The target is a bacterial methyltransferase domain-containing protein.

Target sequence: MATLEFGEEGARQVERTYATPDVVAQRAQVLALLAPQAGERVLDIGSGPGYLAESIADAVGPTGAVHGLDPSEAMNALAKARCTSRPWVHIQ

Starting nanobody, numbered sequentially: QVQLQESGGGLVQAGGSLRLSCAASGRTISNYVLGWFRQAPGKEREFVAAVIWSDGITYNADSVKGRFTISRDNAKNTVSLQMNSLKPEDTAVYYCAAGGALIRLDSPEIYWGQGTQVTVSS

All structures and binding effects here come from computation rather than measurement.

Problem 1. Binder Gly99, in CDR3, has no steady target contact. What does Gly99 to Tyr do?

Solution. The variant is expected to be a much weaker binder than the starting baseline. It cannot be placed reliably on the target, and the contacts do not explain why.

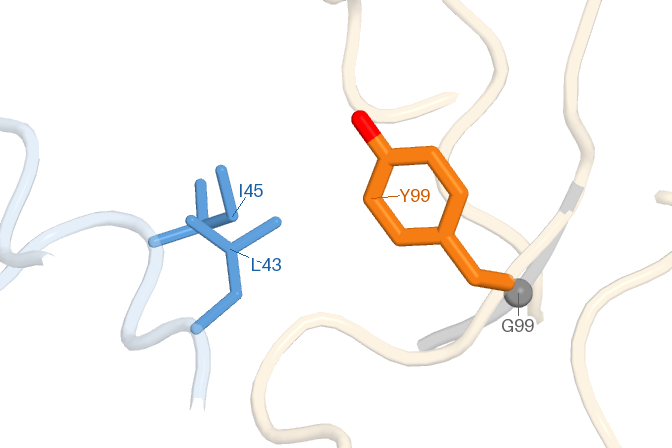
Gly99 to Tyr near target Leu43 and Ile45, with the old side chain gray, the new orange and target residues blue. In every panel, a dashed line is a polar contact in that particular model; some don't hold up in repeat predictions, and the text doesn't count them.

Problem 2. Binder Tyr59, in CDR2, rests against target Ile45, Leu69, Asp70 and Pro71. CDR3's Leu105 pairs backbones with target Arg41 and touches Arg41 and Leu43. How do Tyr59 to Lys and Leu105 to Lys fare together?

Solution. The predicted effect is strongly negative, and no dependable pose emerges. Charged ends probably suit these largely nonpolar contacts poorly.

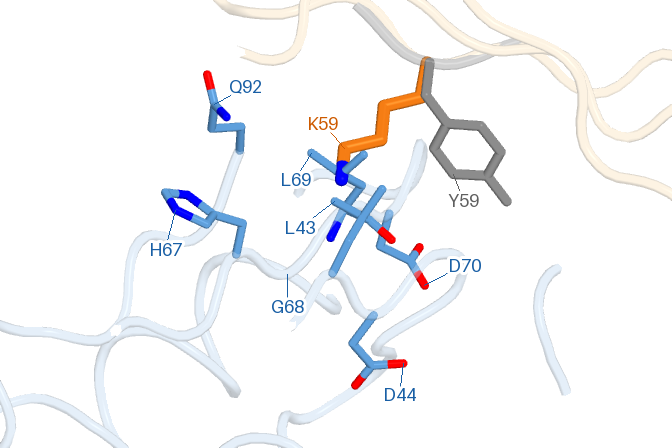
Tyr59 to Lys, overlaid on the baseline pose, near target Leu69 and Asp70.

Problem 3. In CDR3, Leu102 touches target Leu34, Asp44 and Leu52, while Ile103 shares a backbone hydrogen bond with target Leu43. What follows from Leu102 to Ile with Ile103 to Arg?

Solution. A much weaker binder is expected, with its placement uncertain. Arginine may be unwelcome beside target Leu43, though neither substitution is tested alone.

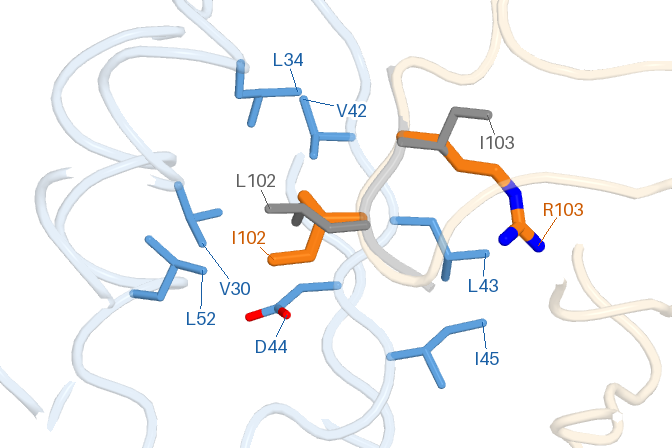
Leu102 to Ile and Ile103 to Arg near target Leu34, Leu43 and Leu52.

Problem 4. At the same two sites, what about Leu102 to Arg with Ile103 to Phe?

Solution. The predicted effect is sharply negative, leaving no clear pose. Charge among the target's leucines, or a bulky ring next door, could be responsible.

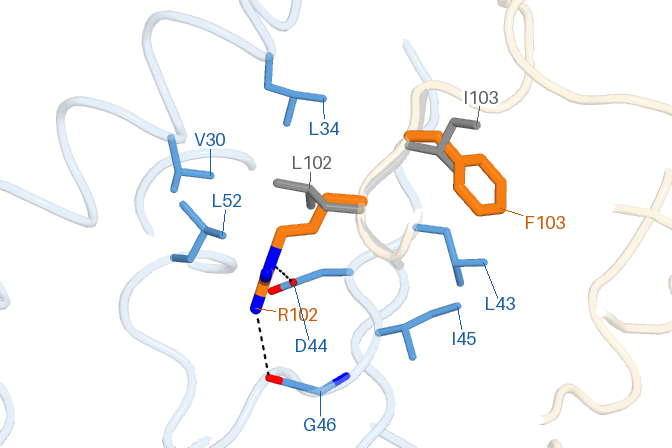
Leu102 to Arg and Ile103 to Phe near target Leu34, Leu43 and Leu52.

Problem 5. Binder Ile52, in CDR2, lacks steady target contact, and CDR3's Ala101 pairs backbones with target Ile45. What do Ile52 to Gly and Ala101 to Gly do?

Solution. This is expected to be a far weaker binder. Its position is unresolved, perhaps because glycines make the loops too flexible.

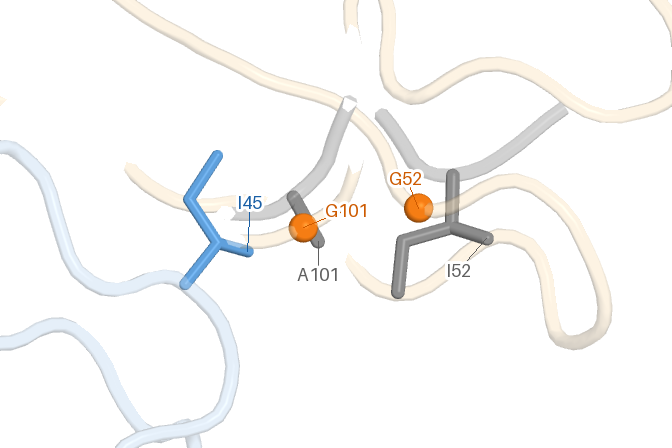
Ile52 to Gly and Ala101 to Gly, with target Ile45.

Problem 6. Binder Ala101 and Leu105 hydrogen-bond to the target backbone at Ile45 and Arg41, respectively. How does Ala101 to Val with Leu105 to Tyr compare?

Solution. The predicted effect is large and negative. No reliable complex emerges, and the larger side chains may crowd the backbone pairing.

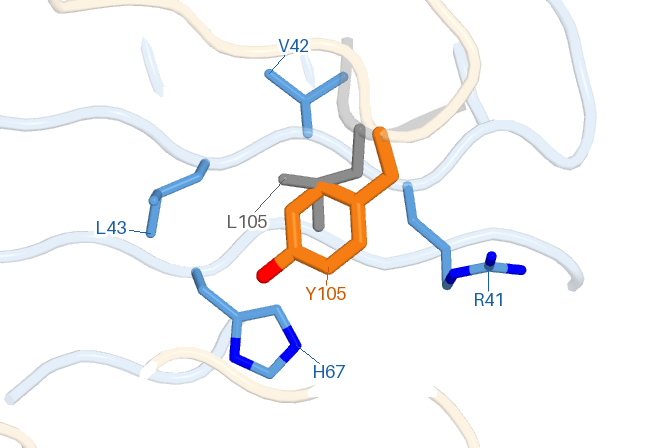
Leu105 to Tyr near target Arg41 and Leu43.

Problem 7. Binder Tyr59 covers the patch around target Leu69, and binder Ile103 pairs with target Leu43. What comes of Tyr59 to Arg with Ile103 to Pro?

Solution. Expect a much weaker binder, without a settled pose. Proline lacks an amide hydrogen and may interrupt the pairing, while losing the aromatic ring may also hurt.

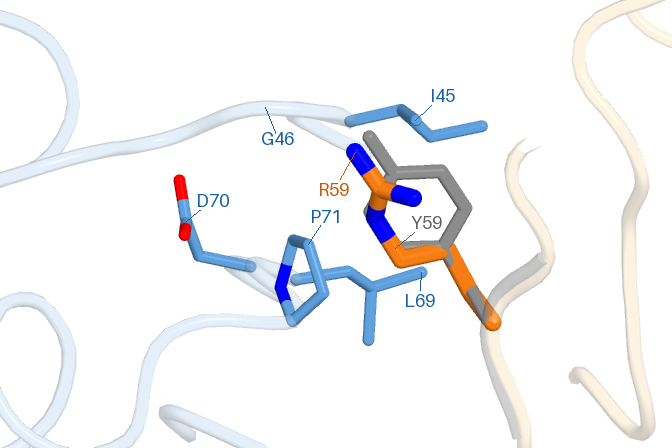
Tyr59 to Arg, overlaid on the baseline pose, near target Ile45, Leu69 and Pro71.

Problem 8. In CDR2, Ile57 grazes target Pro71, which binder Tyr59 also touches. What is the effect of Ile57 to Ala with Tyr59 to His?

Solution. It is predicted to be strongly negative, and the pose is uncertain. Both side chains shrink, plausibly leaving this patch poorly covered.

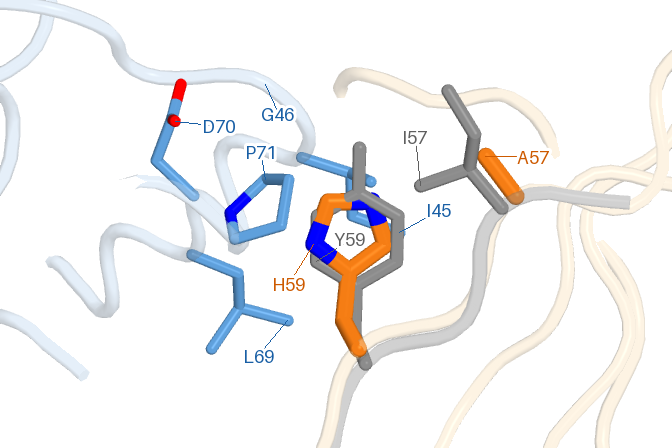
Ile57 to Ala and Tyr59 to His near target Leu69 and Pro71.

Problem 9. Binder Ala101 pairs with target Ile45, and binder Leu102 meets target Leu34, Asp44 and Leu52. How do Ala101 to Trp and Leu102 to Asp fare?

Solution. The variant is expected to be a far weaker binder and has no convincing placement. Tryptophan may not fit, and aspartate would face leucines and another acid.

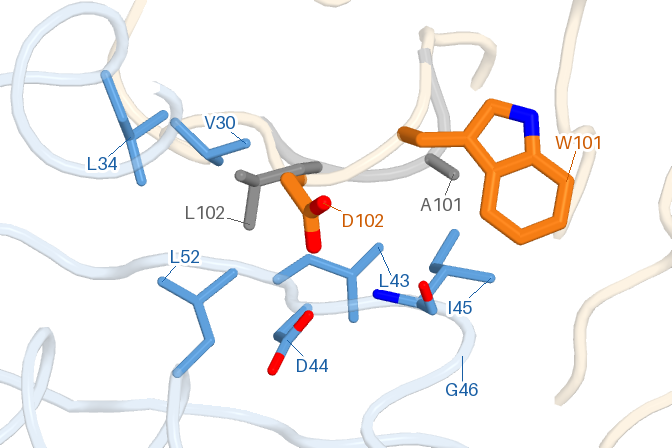
Ala101 to Trp and Leu102 to Asp near target Leu34, Asp44 and Ile45.

Problem 10. CDR2's Ser54 has no lasting target contact, while binder Ala101 pairs with target Ile45. What about Ser54 to Asp with Ala101 to Gly?

Solution. The predicted effect is strongly negative. Yet Gly101 keeps the bond, Asp54 gains no steady contact, binder Phe37 and Ile103 now pack against target Leu43, and binder Asp106 bonds to target Arg41's backbone. These contacts do not explain the loss, though glycine's flexibility might.

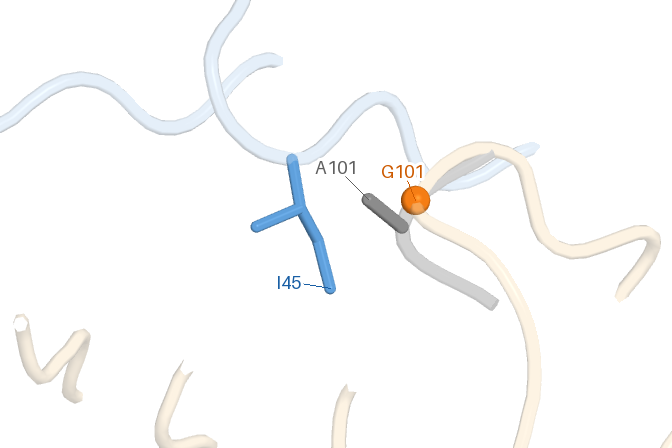
Ala101 to Gly beside target Ile45.

Problem 11. CDR1's Val33 touches target Ile45, and binder Leu105 lies against target Arg41 and Leu43. What do Val33 to Thr and Leu105 to Phe do?

Solution. A much weaker binder is expected, with no trustworthy pose. The cause could be a hydroxyl at a nonpolar contact, an oversized ring, or both.

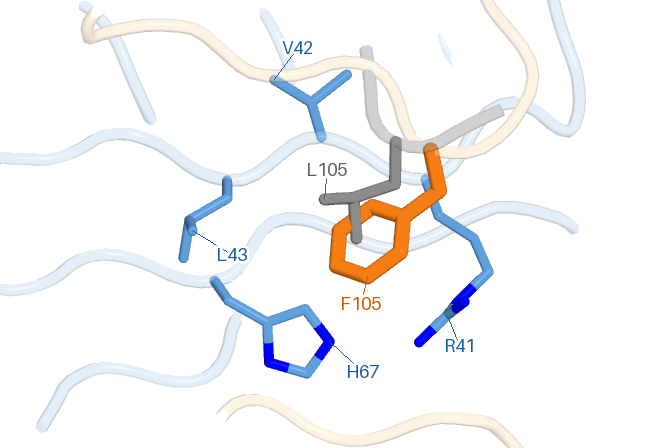
Leu105 to Phe near target Arg41 and Leu43.

Problem 12. Binder Ile103 pairs backbones with target Leu43. What does Ile103 to Val do?

Solution. The predicted effect is positive, and this variant becomes the baseline. The hydrogen bond persists, so the contacts show no clear cause. Valine may keep isoleucine's preference for an extended backbone while fitting more easily.

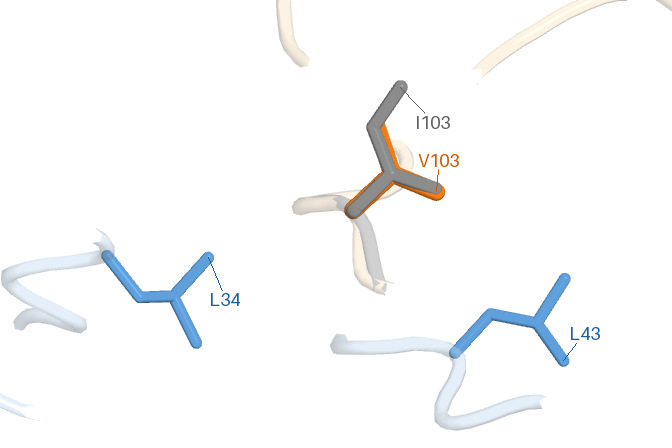
Ile103 to Val near target Leu34 and Leu43.

Problem 13. Binder Leu102 touches target Leu34, Asp44 and Leu52, and binder Val103 pairs with target Leu43. How does Leu102 to Ala with Val103 to Leu compare?

Solution. It is expected to be a much weaker binder. Leu103 retains the backbone bond, but Ala102 reaches only target Leu34, suggesting that lost packing contributes.

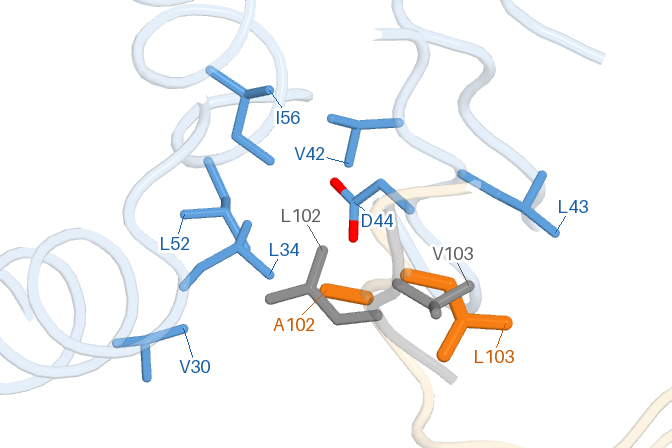
Leu102 to Ala and Val103 to Leu near target Leu34, Leu43 and Leu52.

Problem 14. Binder Leu105 pairs with target Arg41 and leans on Arg41 and Leu43. What follows from Leu105 to Glu?

Solution. The predicted effect is sharply negative, and the pose becomes unreliable. Although glutamate could attract arginine, nonpolar packing seems to matter more here.

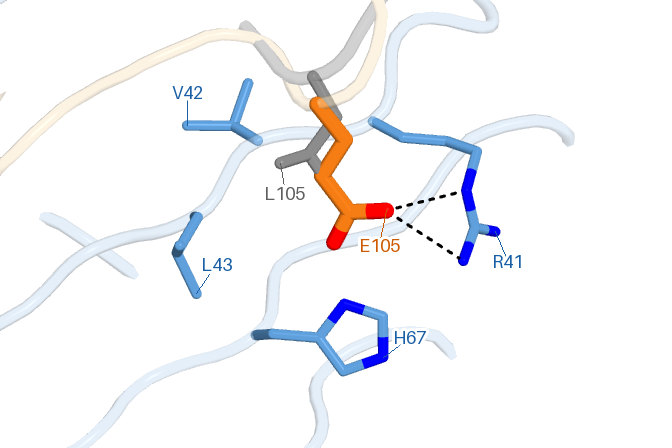
Leu105 to Glu near target Arg41 and Leu43.

Problem 15. Binder Tyr59 spans target Ile45, Leu69, Asp70 and Pro71. What does Tyr59 to Lys do alone?

Solution. A far weaker binder is expected, with no secure placement. A flexible, charged chain probably cannot replace the ring's broad packing surface.

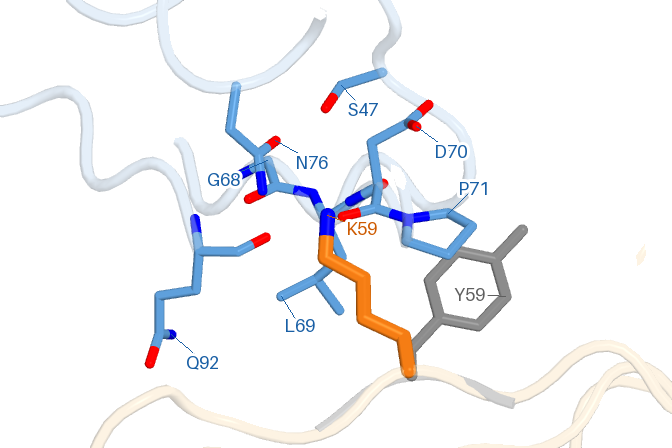
Tyr59 to Lys, overlaid on the baseline pose, near target Leu69, Asp70 and Pro71.

Problem 16. Binder Ile52 has no steady target contact, while binder Leu102 meets target Leu34, Asp44 and Leu52. What about Ile52 to Arg with Leu102 to Val?

Solution. This is expected to be a stronger binder, and both substitutions enter the baseline. Arg52 makes no steady contact, Val102 keeps both target leucines but leaves Asp44, and framework Phe47 gains target Ile45. Valine may fit the nonpolar patch better, but neither substitution can be credited separately.

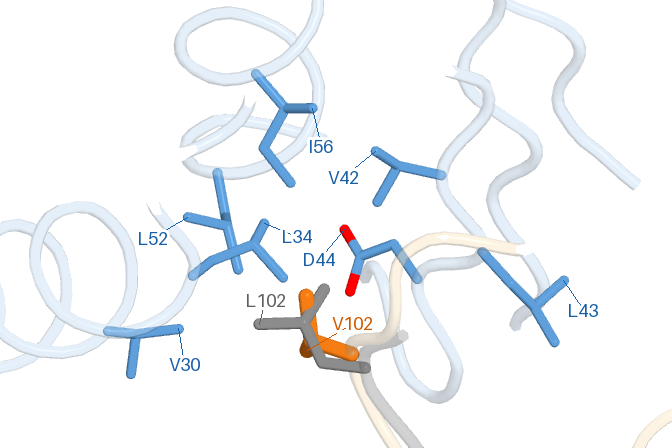
Leu102 to Val near target Leu34, Asp44 and Leu52.

Problem 17. Binder Tyr59 now touches target Gly46 as well as its earlier patch, and binder Leu105 still meets target Arg41 and Leu43. How do Tyr59 to Asn and Leu105 to Glu fare?

Solution. The predicted effect is large and negative, with no definite pose. Polar replacements probably sacrifice packing at both sites.

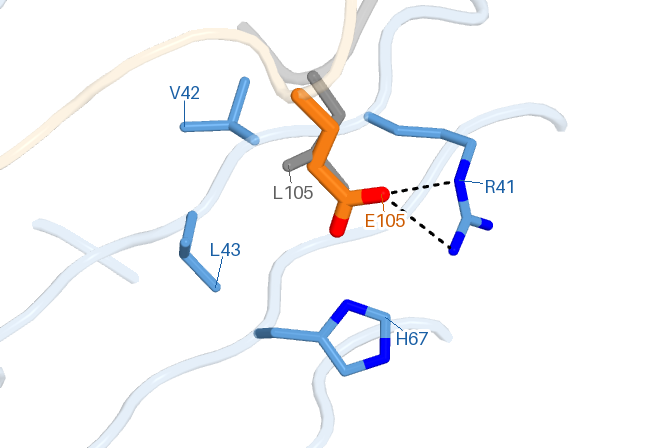
Leu105 to Glu beside target Arg41, Leu43 and His67.

Problem 18. Binder Gly99 lacks steady target contact. CDR3's Arg104 touches target Leu34, bonds to its backbone and forms a salt bridge with target Glu40. What do Gly99 to Tyr and Arg104 to Lys do?

Solution. The predicted effect is positive, and both are kept. Tyr99 lies against target Leu43 and Ile45. Lys104 preserves arginine's interactions, adding a bond to target Ala35's backbone and packing against Glu40, while binder Ile57 settles onto target Pro71. Since Gly99 to Tyr alone fares badly in the first trial, its effect probably depends on the other substitutions.

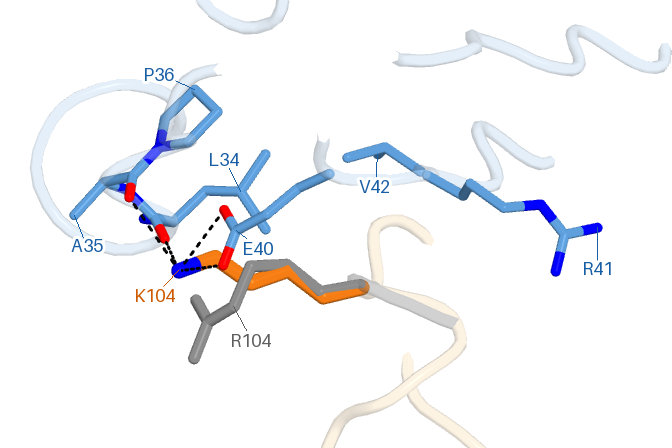
Arg104 to Lys near target Leu34, Ala35 and Glu40.

The best design combines Ile52 to Arg, Gly99 to Tyr, Leu102 to Val, Ile103 to Val and Arg104 to Lys. Its interface is confidently modelled, and it is expected to be a much stronger binder than the start.

Final sequence: QVQLQESGGGLVQAGGSLRLSCAASGRTISNYVLGWFRQAPGKEREFVAAVRWSDGITYNADSVKGRFTISRDNAKNTVSLQMNSLKPEDTAVYYCAAYGAVVKLDSPEIYWGQGTQVTVSS

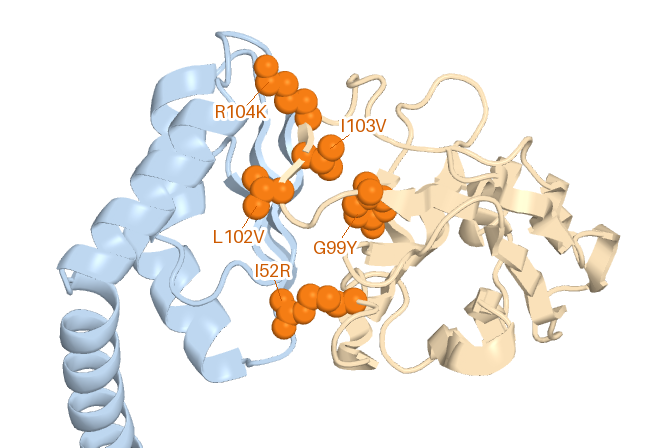
The final complex, with the target pale blue, the binder pale orange and substituted side chains as orange spheres.

The predictions favor a CDR3 that lies along the target's strand, with binder positions 101, 103 and 105 pairing backbones with target Ile45, Leu43 and Arg41. They prefer modest nonpolar side chains here: alanine at 101, valine at 103, leucine at 105, and valine at 102 facing target Val30, Leu34 and Leu52. A positive charge at 104 complements target Glu40, and in the final model framework Glu44 meets target Arg41.

Around this pairing, the favored design keeps binder Tyr59 across the target's Leu69 and Pro71 patch, with binder Val33, Phe47 and, in this sequence context, Tyr99 covering target Ile45. The predictions argue most directly against lysine at 59 and glutamate at 105. On the weaker evidence of paired substitutions, they also discourage glycine or bulk at 101, charge or alanine at 102, proline or large residues at 103, and aromatic rings at 105.